# An antibody Fv against the UPF0102 protein KT71_10337

The target is KT71_10337, a UPF0102 family protein from Gammaproteobacteria. The site is a helical face together with the loops and strands beside it.

Target sequence: MVSGDDFEARSAALLKSYGLRILDTQYRCKAGEIDIIACDEHHLLFVEVRARRHRSHGGAAASVNRAKQCRIARCAAYFLNRHPQWCHLPCRFDVIAWEPGCAGQSFEARWIQAAFIT

Starting Fv: VH: QVQLVQSGAEVKKPGASVKVSCKAFGYTFTSSYIHWVRQAPGQGLEWVGWIYPGSGETNYAQKFQGRVTMTRDTSISTAYMELSRLRSDDTAVYYCARLFQDKKLPAIWGQGTMVTVSS VL: DIQMTQSPSSVSASVGDRVTIACRASESFFYIVNWYQQRPGKAPQLLIYANSHLASGVPSRFSGSGSGTDFTLTINSLQPEDFATYYCQQKLFSPSTFGGGTKLEIK

Co-folded model of the target and the binder:
């Protein structure tokens, strides 16, 4: 079975392979939802996972709209209020985009660091 | 005892540069961010930027881009902030700080370094 | 850059009073805010972090609240050592901007 959870699990594994510690996945609060929360010694990462079954204009890497950015930021603020031990790290909002490869046989990841919320 | 100790007061002319030092004691210098914050006489606090001494990575407020350089020497647990092309409105007390507490260590500010820019 | 606006810019109060200081972000986002206390002639000190958590050694008469763009610092039963200038700071976005400060003076 292939679902959005499958791409989120693959994204968490990718982040781990680069040495990041996964703090939470599918973090939900009344304010919003964050797909992956991860950290290293330099940053606290709030990661949005996107995937498309077909290539389109802009693909899965297209910018996250303002409303979604606001919900992610709201949820990040809620997380930090509840988990203040991470408040010392600079925050960054990343996107991991999954799109079909050139042959369309498998999905490829594109990790876009600091993708939104300047 | 955990503390940050800064270099002494400086008097500079417009156009010159100043380099302020900040020596850390009592904790692992390379594992904690050092922020620089300034305060003009009678004014509020202004964030200048940070350095992570472990990597040397820096981040500067846009206002200071191109004029500020933050460095460190890990062998002597010392951070530096250099500000170039000084103007009279750069007159301020410059603080180095660990702005945030964590599980092991409190937030800590240096004593401040007065930099006076006058012609 | 996100601007943090504090109000009032100054307040006069007596020992034992309850004082509330406000901090508002310029853009419609959601923020994490710290509060700092600066006594005359001293370096600032962290008072409250992540909106509402007391820093080590800070008395319980201090409290922080708020969310989104609007935050408050409350001091219950003012003591003589509380007469100082208070700064908020947002931390979620770079640069980590400070508010303009609120000077708390003895009446």
């Amino acid at each position: 079975m292939v679902s959005g959870d499958d791409f989120e699990a693959r994204s968490a594994a990718l982040l781990k392979s680069y040495g990041l510690r996964i703090l939470d996945t599918q973090y939900r609060c009344k304010a919003g939802e964050i797909d992956i929360i991860a950290c290293d010694e330099h940053h606290l990462l709030f990661v949005e996972v996107r995937a498309r079954r077909h290539r389109s204009h802009g693909g899965a890497a297209a910018s996250v709209n303002r409303a979604k950015q606001c919900r992610i930021a709201r949820c990040a603020a809620y997380f930090l209020n509840r988990h203040p031990q991470w408040c010392h790290l600079p925050c960054r909002f990343d996107v991991i985009a999954w799109e079909p490869g050139c042959a369309g046989q498998s999905f490829e990841a594109r990790w876009i660091q600091a993708a939104f919320i300047t | 005892q955990v503390q940050l100790v800064q270099s002494g007061a400086e008097v500079k002319k417009p156009g010159a540069s100043v380099k302020v030092s900040c020596k850390a004691f009592g904790y692992t210098f390379t594992s904690s961010y050092i922020h620089w914050v300034r305060q003009a006489p009678g004014q509020g606090l202004e964030w200048v930027g940070w350095i992570y001494p472990g990597s040397g990575e820096t981040n500067y407020a846009q206002k200071f881009q191109g004029r500020v350089t933050m460095t460190r020497d890990t062998s002597i647990s010392t951070a530096y902030m250099e500000l170039s092309r000084l103007r009279s409105d750069d007159t301020a007390v410059y603080y180095c700080a660990r702005l945030f507490q964590d599980k092991k260590l409190p937030a800590i500010w240096g004593q401040g370094t007065m930099v006076t820019v006058s012609s | 850059d996100i601007q943090m606006t504090q109000s009032p810019s100054s307040v006069s109060a007596s020992v034992g009073d309850r004082v509330t200081i406000a901090c508002r972000a310029s853009e419609s986002f959601f923020y994490i805010v710290n509060w700092y206390q600066q006594r005359p002639g001293k370096a600032p000190q962290l008072l409250i972090y992540a909106n509402s958590h007391l820093a080590s050694g800070v008395p319980s008469r201090f409290s922080g609240s708020g969310s989104g763009t609007d935050f408050t610092l409350t001091i219950n039963s003012l003591q003589p050592e509380d007469f100082a200038t208070y700064y908020c700071q947002q931390k979620l976005f770079s640069p980590s901007t400070f508010g303009g400060g609120t000077k708390l003076e003895i009446k």

Numbering runs sequentially along each chain, with no antibody scheme. Binder residues are marked heavy or light, and unmarked ones are the target's. Every structure and every effect on binding described here is a computed prediction, not a measurement.

At the start, the light chain lies along the helical stretch from R66 to C87 and reaches C91 and F93 in a strand. The heavy chain meets the loops carrying E41, H42, H88 and P90.

## The H42 loop and the N81 to H88 stretch

The first step, heavy Y52H, gives a better predicted binder. The tyrosine in CDR-H2 hydrogen-bonds to E41 and rests against H42, while the histidine keeps only the H42 contact. These contacts do not explain the gain. The edit is carried forward in the running best.

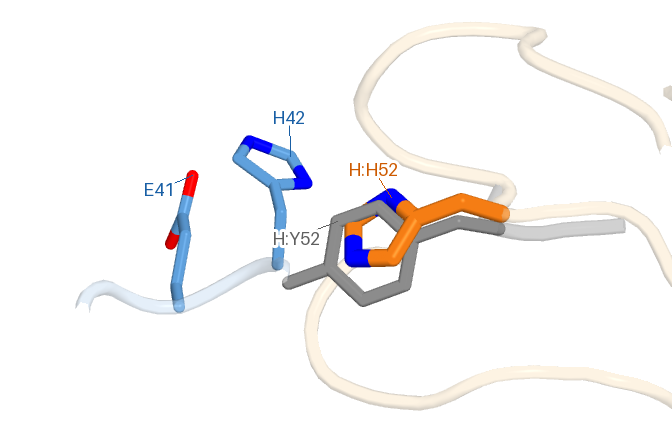
Heavy Y52H beside E41 and H42, with the old side chain gray, the new one orange and target residues blue. In every panel, a dashed line is a polar contact in that particular model; a bond that most other predictions lack is treated as absent in the text.

With light I32M+H53Y, the design is far inferior by the score. Light I32 in CDR-L1 fits against A77, L80 and N81, and light H53 in CDR-L2 bonds to the N81 backbone and leans on P84. The variant cannot be placed reliably on the target. Either a longer or a bulkier side chain might disturb this close fit, but the step does not separate them, and both are dropped.

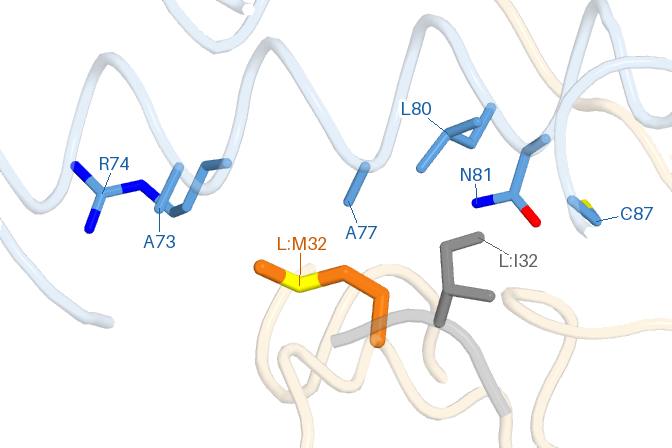
Light I32M near A77, L80 and N81.

Heavy Q101P+K103E, in CDR-H3, is predicted to improve binding, and both edits join the running best. Heavy position 101 only grazes H88 before and after. Heavy E103 lies against Q85, where lysine has no lasting partner, and heavy F100 and light Y49 both pick up C87. Proline may steady the loop and glutamate may suit this edge, though neither can take the credit from this step.

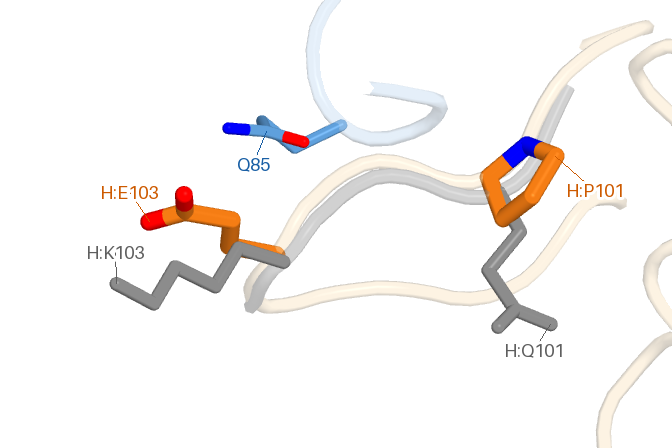
Heavy Q101P+K103E with target Q85.

## CDR-L1 and the R66 end of the helix

Light F30W leaves the modelled interaction about as strong as before and is not kept. Phenylalanine touches C70 and R74, whereas tryptophan holds R74 and trades C70 for A31. Elsewhere light F29 loses Q69, light Y49 loses C87, and light S52 loses its hydrogen bond to N81. The larger ring rearranges contacts for no net benefit.

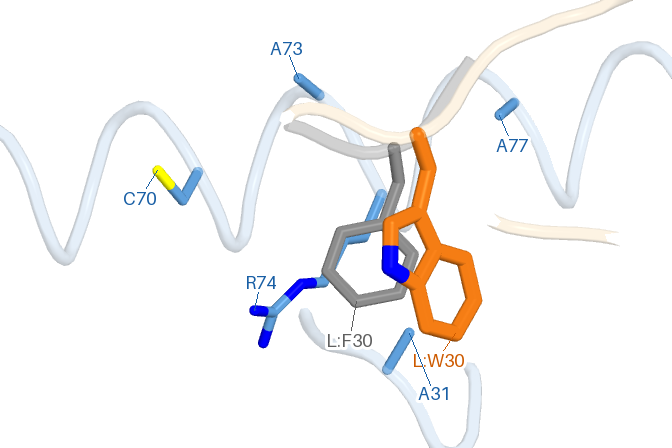
Light F30W among A31, C70 and R74.

Next door, light F29I makes a poorer predicted binder. The phenyl ring spans R66, Q69, C70 and T118, while isoleucine reaches only C70. Light F30 also slips off C70, and the same light Y49 and S52 contacts go as in the previous step. Hydrophobicity alone seems insufficient to cover this patch, and the broad ring stays.

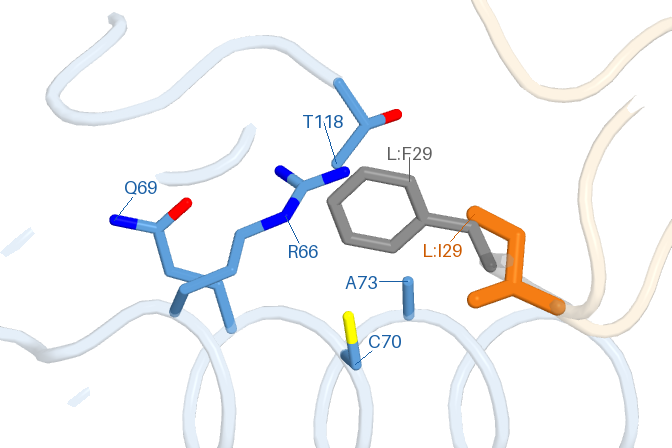
Light F29I with R66, Q69, C70 and T118.

## Around P90 and N81

Heavy Y33A + light K91S is predicted to impair binding greatly and is discarded. Heavy Y33 in CDR-H1 bonds to the H42 backbone and lies against H42 and P90; alanine merely brushes H88 and P90. Light K91 in CDR-L3 bonds to the backbone of C87 and L89; serine makes no stable contact. New contacts, including a hydrogen bond from heavy E57 to H43, come with losses along CDR-L1, suggesting that the whole Fv shifts.

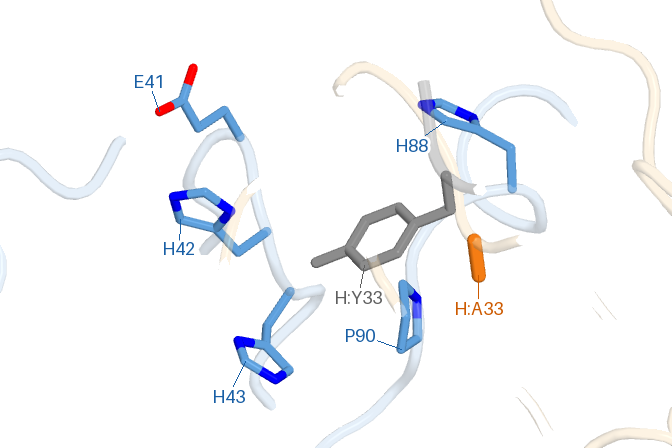
Heavy Y33A near H42, H43, H88 and P90.

With light A50W, the modelled interaction gets much weaker. This CDR-L2 alanine hydrogen-bonds to N81 through its backbone, so its main chain sits close to the target. The tryptophan variant has no trustworthy docked position. The likely reason is that an indole cannot fit where a methyl group does, and alanine is retained.

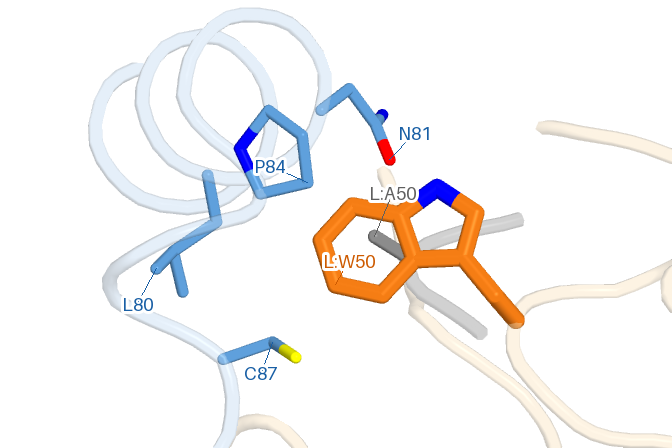
Light A50W beside L80, N81, P84 and C87.

Light F29Q+A50Y yields a far poorer predicted binder, again without a dependable pose, and is set aside. It replaces the ring covering R66, Q69, C70 and T118 with a polar side chain, and puts bulk beside N81. Both changes resemble earlier unfavorable ones, but their shares of this loss are unknown.

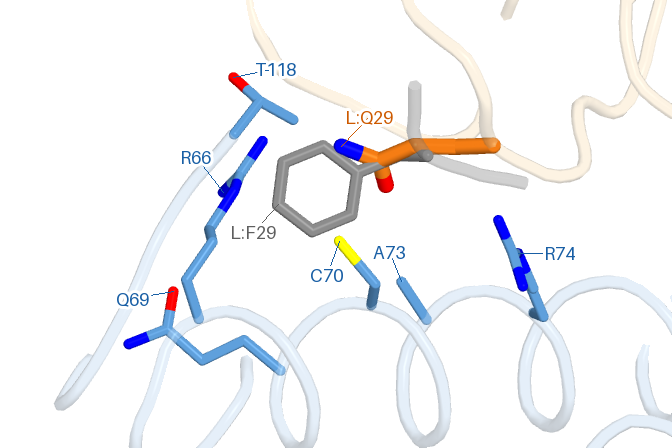
Light F29Q with R66, Q69, C70 and T118.

Light K91G is about level by the score, so the running best keeps lysine. Glycine gives up the bonds to the C87 and L89 backbone, and light L92 loses A73 and target F93, while light A50 gains P84. The lysine's bonds look valuable but apparently add little, perhaps because burying a charged group has its own cost. By inference, heavy Y33A is the likelier cause of the loss when paired with light K91S.

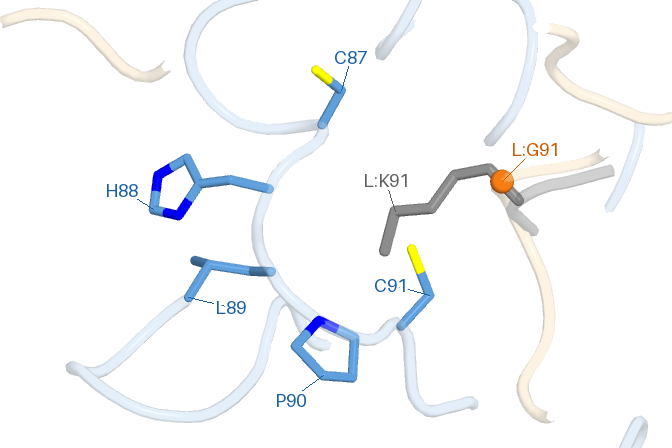
Light K91G alongside the target segment from C87 to C91.

For light I32Y+A50H, binding is predicted to be severely impaired, and neither edit is kept. The original residues sit against A77, L80 and N81, and the variant finds no convincing placement. Putting rings at both positions plausibly crowds the helix, consistent with the other enlargements here, though neither edit is isolated.

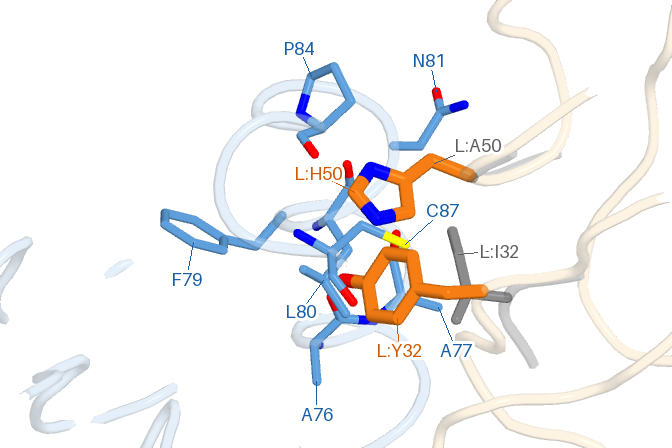
Light I32Y+A50H laid onto the earlier design's pose, near A77, L80, N81 and P84.

## The middle of the helix and the adjoining strand

Light F30Y makes no appreciable difference to predicted binding and is not adopted. The contacts of phenylalanine with C70 and R74 disappear, tyrosine settles on nothing in their place, and light Y49 loses C87. Together with the tryptophan result, this suggests that the exact contacts at light position 30 matter little.

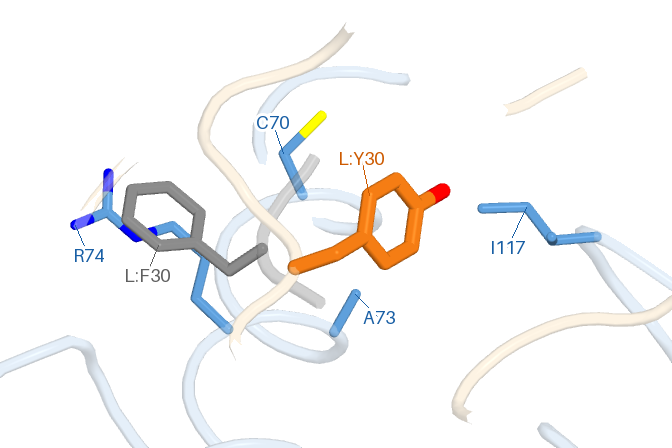
Light F30Y near C70, A73, R74 and I117.

Light Y49R+L92F is far inferior by the score. At framework position 49 of the light chain, arginine keeps the tyrosine's contact with P84 but not C87. In CDR-L3, phenylalanine adds A76 and L80 to the leucine's A73, C91 and target F93, while light F93 parts from target F93. More contacts need not mean a better fit: the ring may crowd the site, or the new charge may be unwelcome. Both edits are dropped.

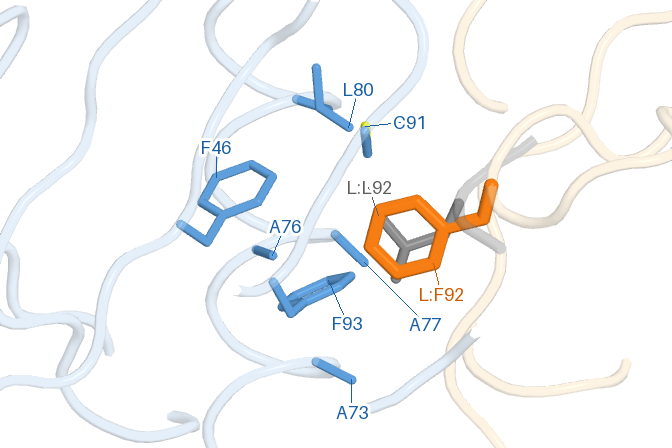
Light L92F among target A73, A76, L80, C91 and F93.

Heavy E103K + light K91H gives a comparable predicted binder, leaving the running best as it is. Restoring the heavy-chain lysine removes the Q85 contact, and histidine touches C87 without the backbone bonds. Light Y49 loses C87 and light L92 loses A73. Unless the edits offset each other, heavy E103 is dispensable, which hints that heavy P101 matters more in the earlier CDR-H3 pair.

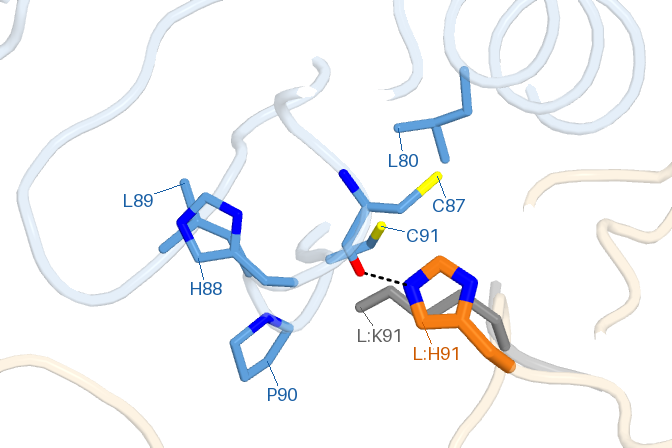
Light K91H with L80, C87 and L89.

The modelled interaction gets weaker with light I32T. Threonine still meets A77 and L80 but lacks the isoleucine's contact with N81. It is branched in the same way, yet smaller and more polar, so it probably covers this largely nonpolar patch less well. Isoleucine stays.

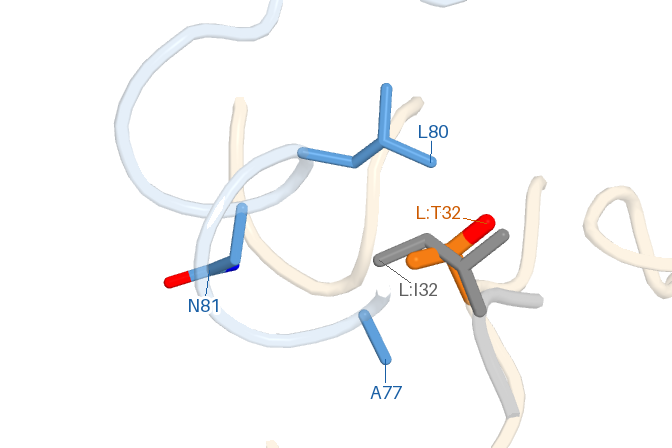
Light I32T facing A77, L80 and N81.

## The P90 loop and the C-terminal tail

Heavy Y33I + light Y49N is predicted to impair binding and is not carried on. Isoleucine keeps P90 but loses both the packing and the hydrogen bond at H42. Asparagine only skims P84 and C87, where tyrosine rests on both. Heavy H52 gains a bond to the E41 backbone and light H53 gains one to N81, while light A50 loses its own to N81. The removal of either ring could account for the decline.

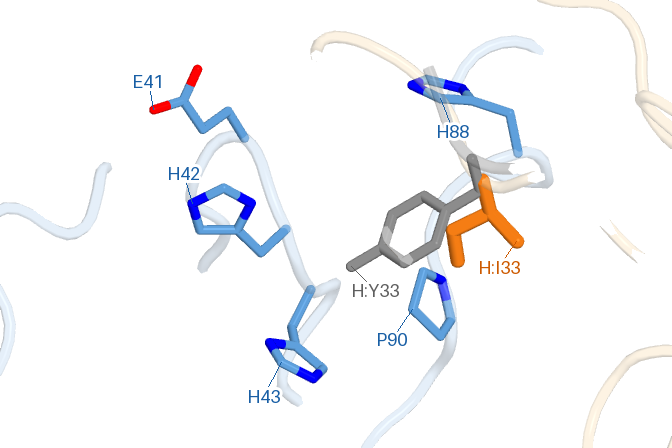
Heavy Y33I near E41, H42 and P90.

Light F30I+F93Q is a poorer predicted binder, so the running best stands. Isoleucine holds R74 and exchanges C70 for A73, and light Y49 loses C87. In CDR-L3, light F93 lies against target F93 and T118, whereas glutamine scarcely reaches I117. Losing that aromatic packing is a plausible cause, but light position 30 is only known to tolerate other rings, so isoleucine may contribute.

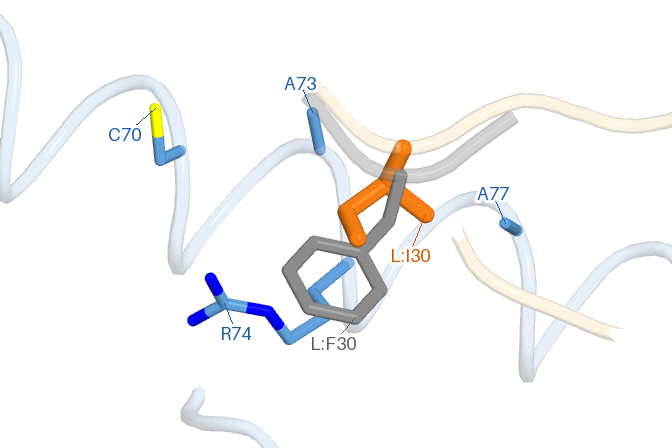
Light F30I beside C70, A73 and R74.

With light S94Y, the modelled interaction gets stronger, and the edit enters the running best. The CDR-L3 serine has no persistent contact, while tyrosine reaches P90, which heavy Y33 and W50 also touch. Aromatic faces pack well against proline rings, so this probably extends an existing cluster. Meanwhile A73 passes from light L92 to light F30.

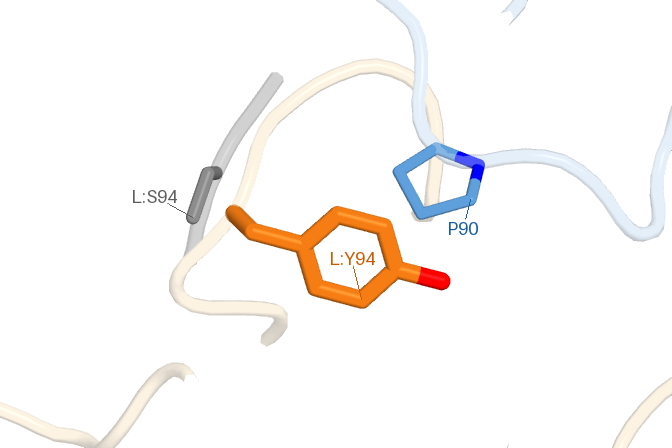
Light S94Y with target P90.

## The whole interface

The best design overall carries heavy Y52H+Q101P+K103E and light S94Y. It is a far better predicted binder than the start, with an interface modelled at moderate confidence, in which heavy H52 also hydrogen-bonds to H42.

Final Fv: VH: QVQLVQSGAEVKKPGASVKVSCKAFGYTFTSSYIHWVRQAPGQGLEWVGWIHPGSGETNYAQKFQGRVTMTRDTSISTAYMELSRLRSDDTAVYYCARLFPDEKLPAIWGQGTMVTVSS VL: DIQMTQSPSSVSASVGDRVTIACRASESFFYIVNWYQQRPGKAPQLLIYANSHLASGVPSRFSGSGSGTDFTLTINSLQPEDFATYYCQQKLFYPSTFGGGTKLEIK

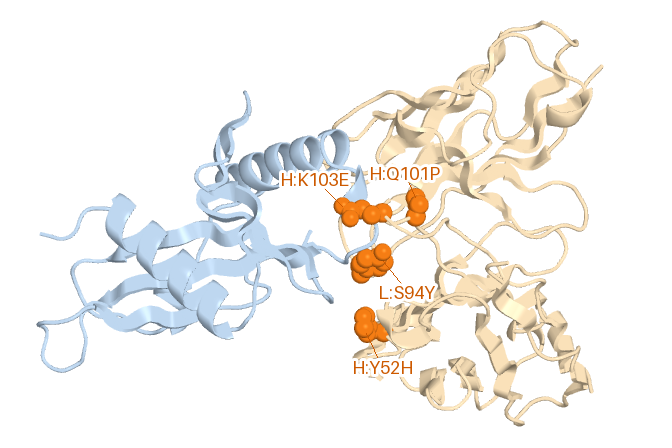
The final complex, with the target pale blue, the binder pale orange and side chains that differ from the start as orange spheres.

Along the helix, the predictions favor a broad aromatic residue at light 29, a branched hydrophobic one such as isoleucine at light 32, and a small one at light 50, whose backbone meets N81. Around H42 and P90, they favor histidine at heavy 52 and tyrosine at light 94. Paired edits give less direct support to heavy Y33 and P101 and to light Y49, H53, L92 and F93. Light 30 accepts different aromatic rings, light 91 accepts glycine and apparently histidine, and glutamate at heavy 103 may be optional.

The changes to avoid, by these predictions, are added bulk near N81, a smaller polar residue against A77 and L80, and loss of the rings that cover the R66 end of the helix and P90.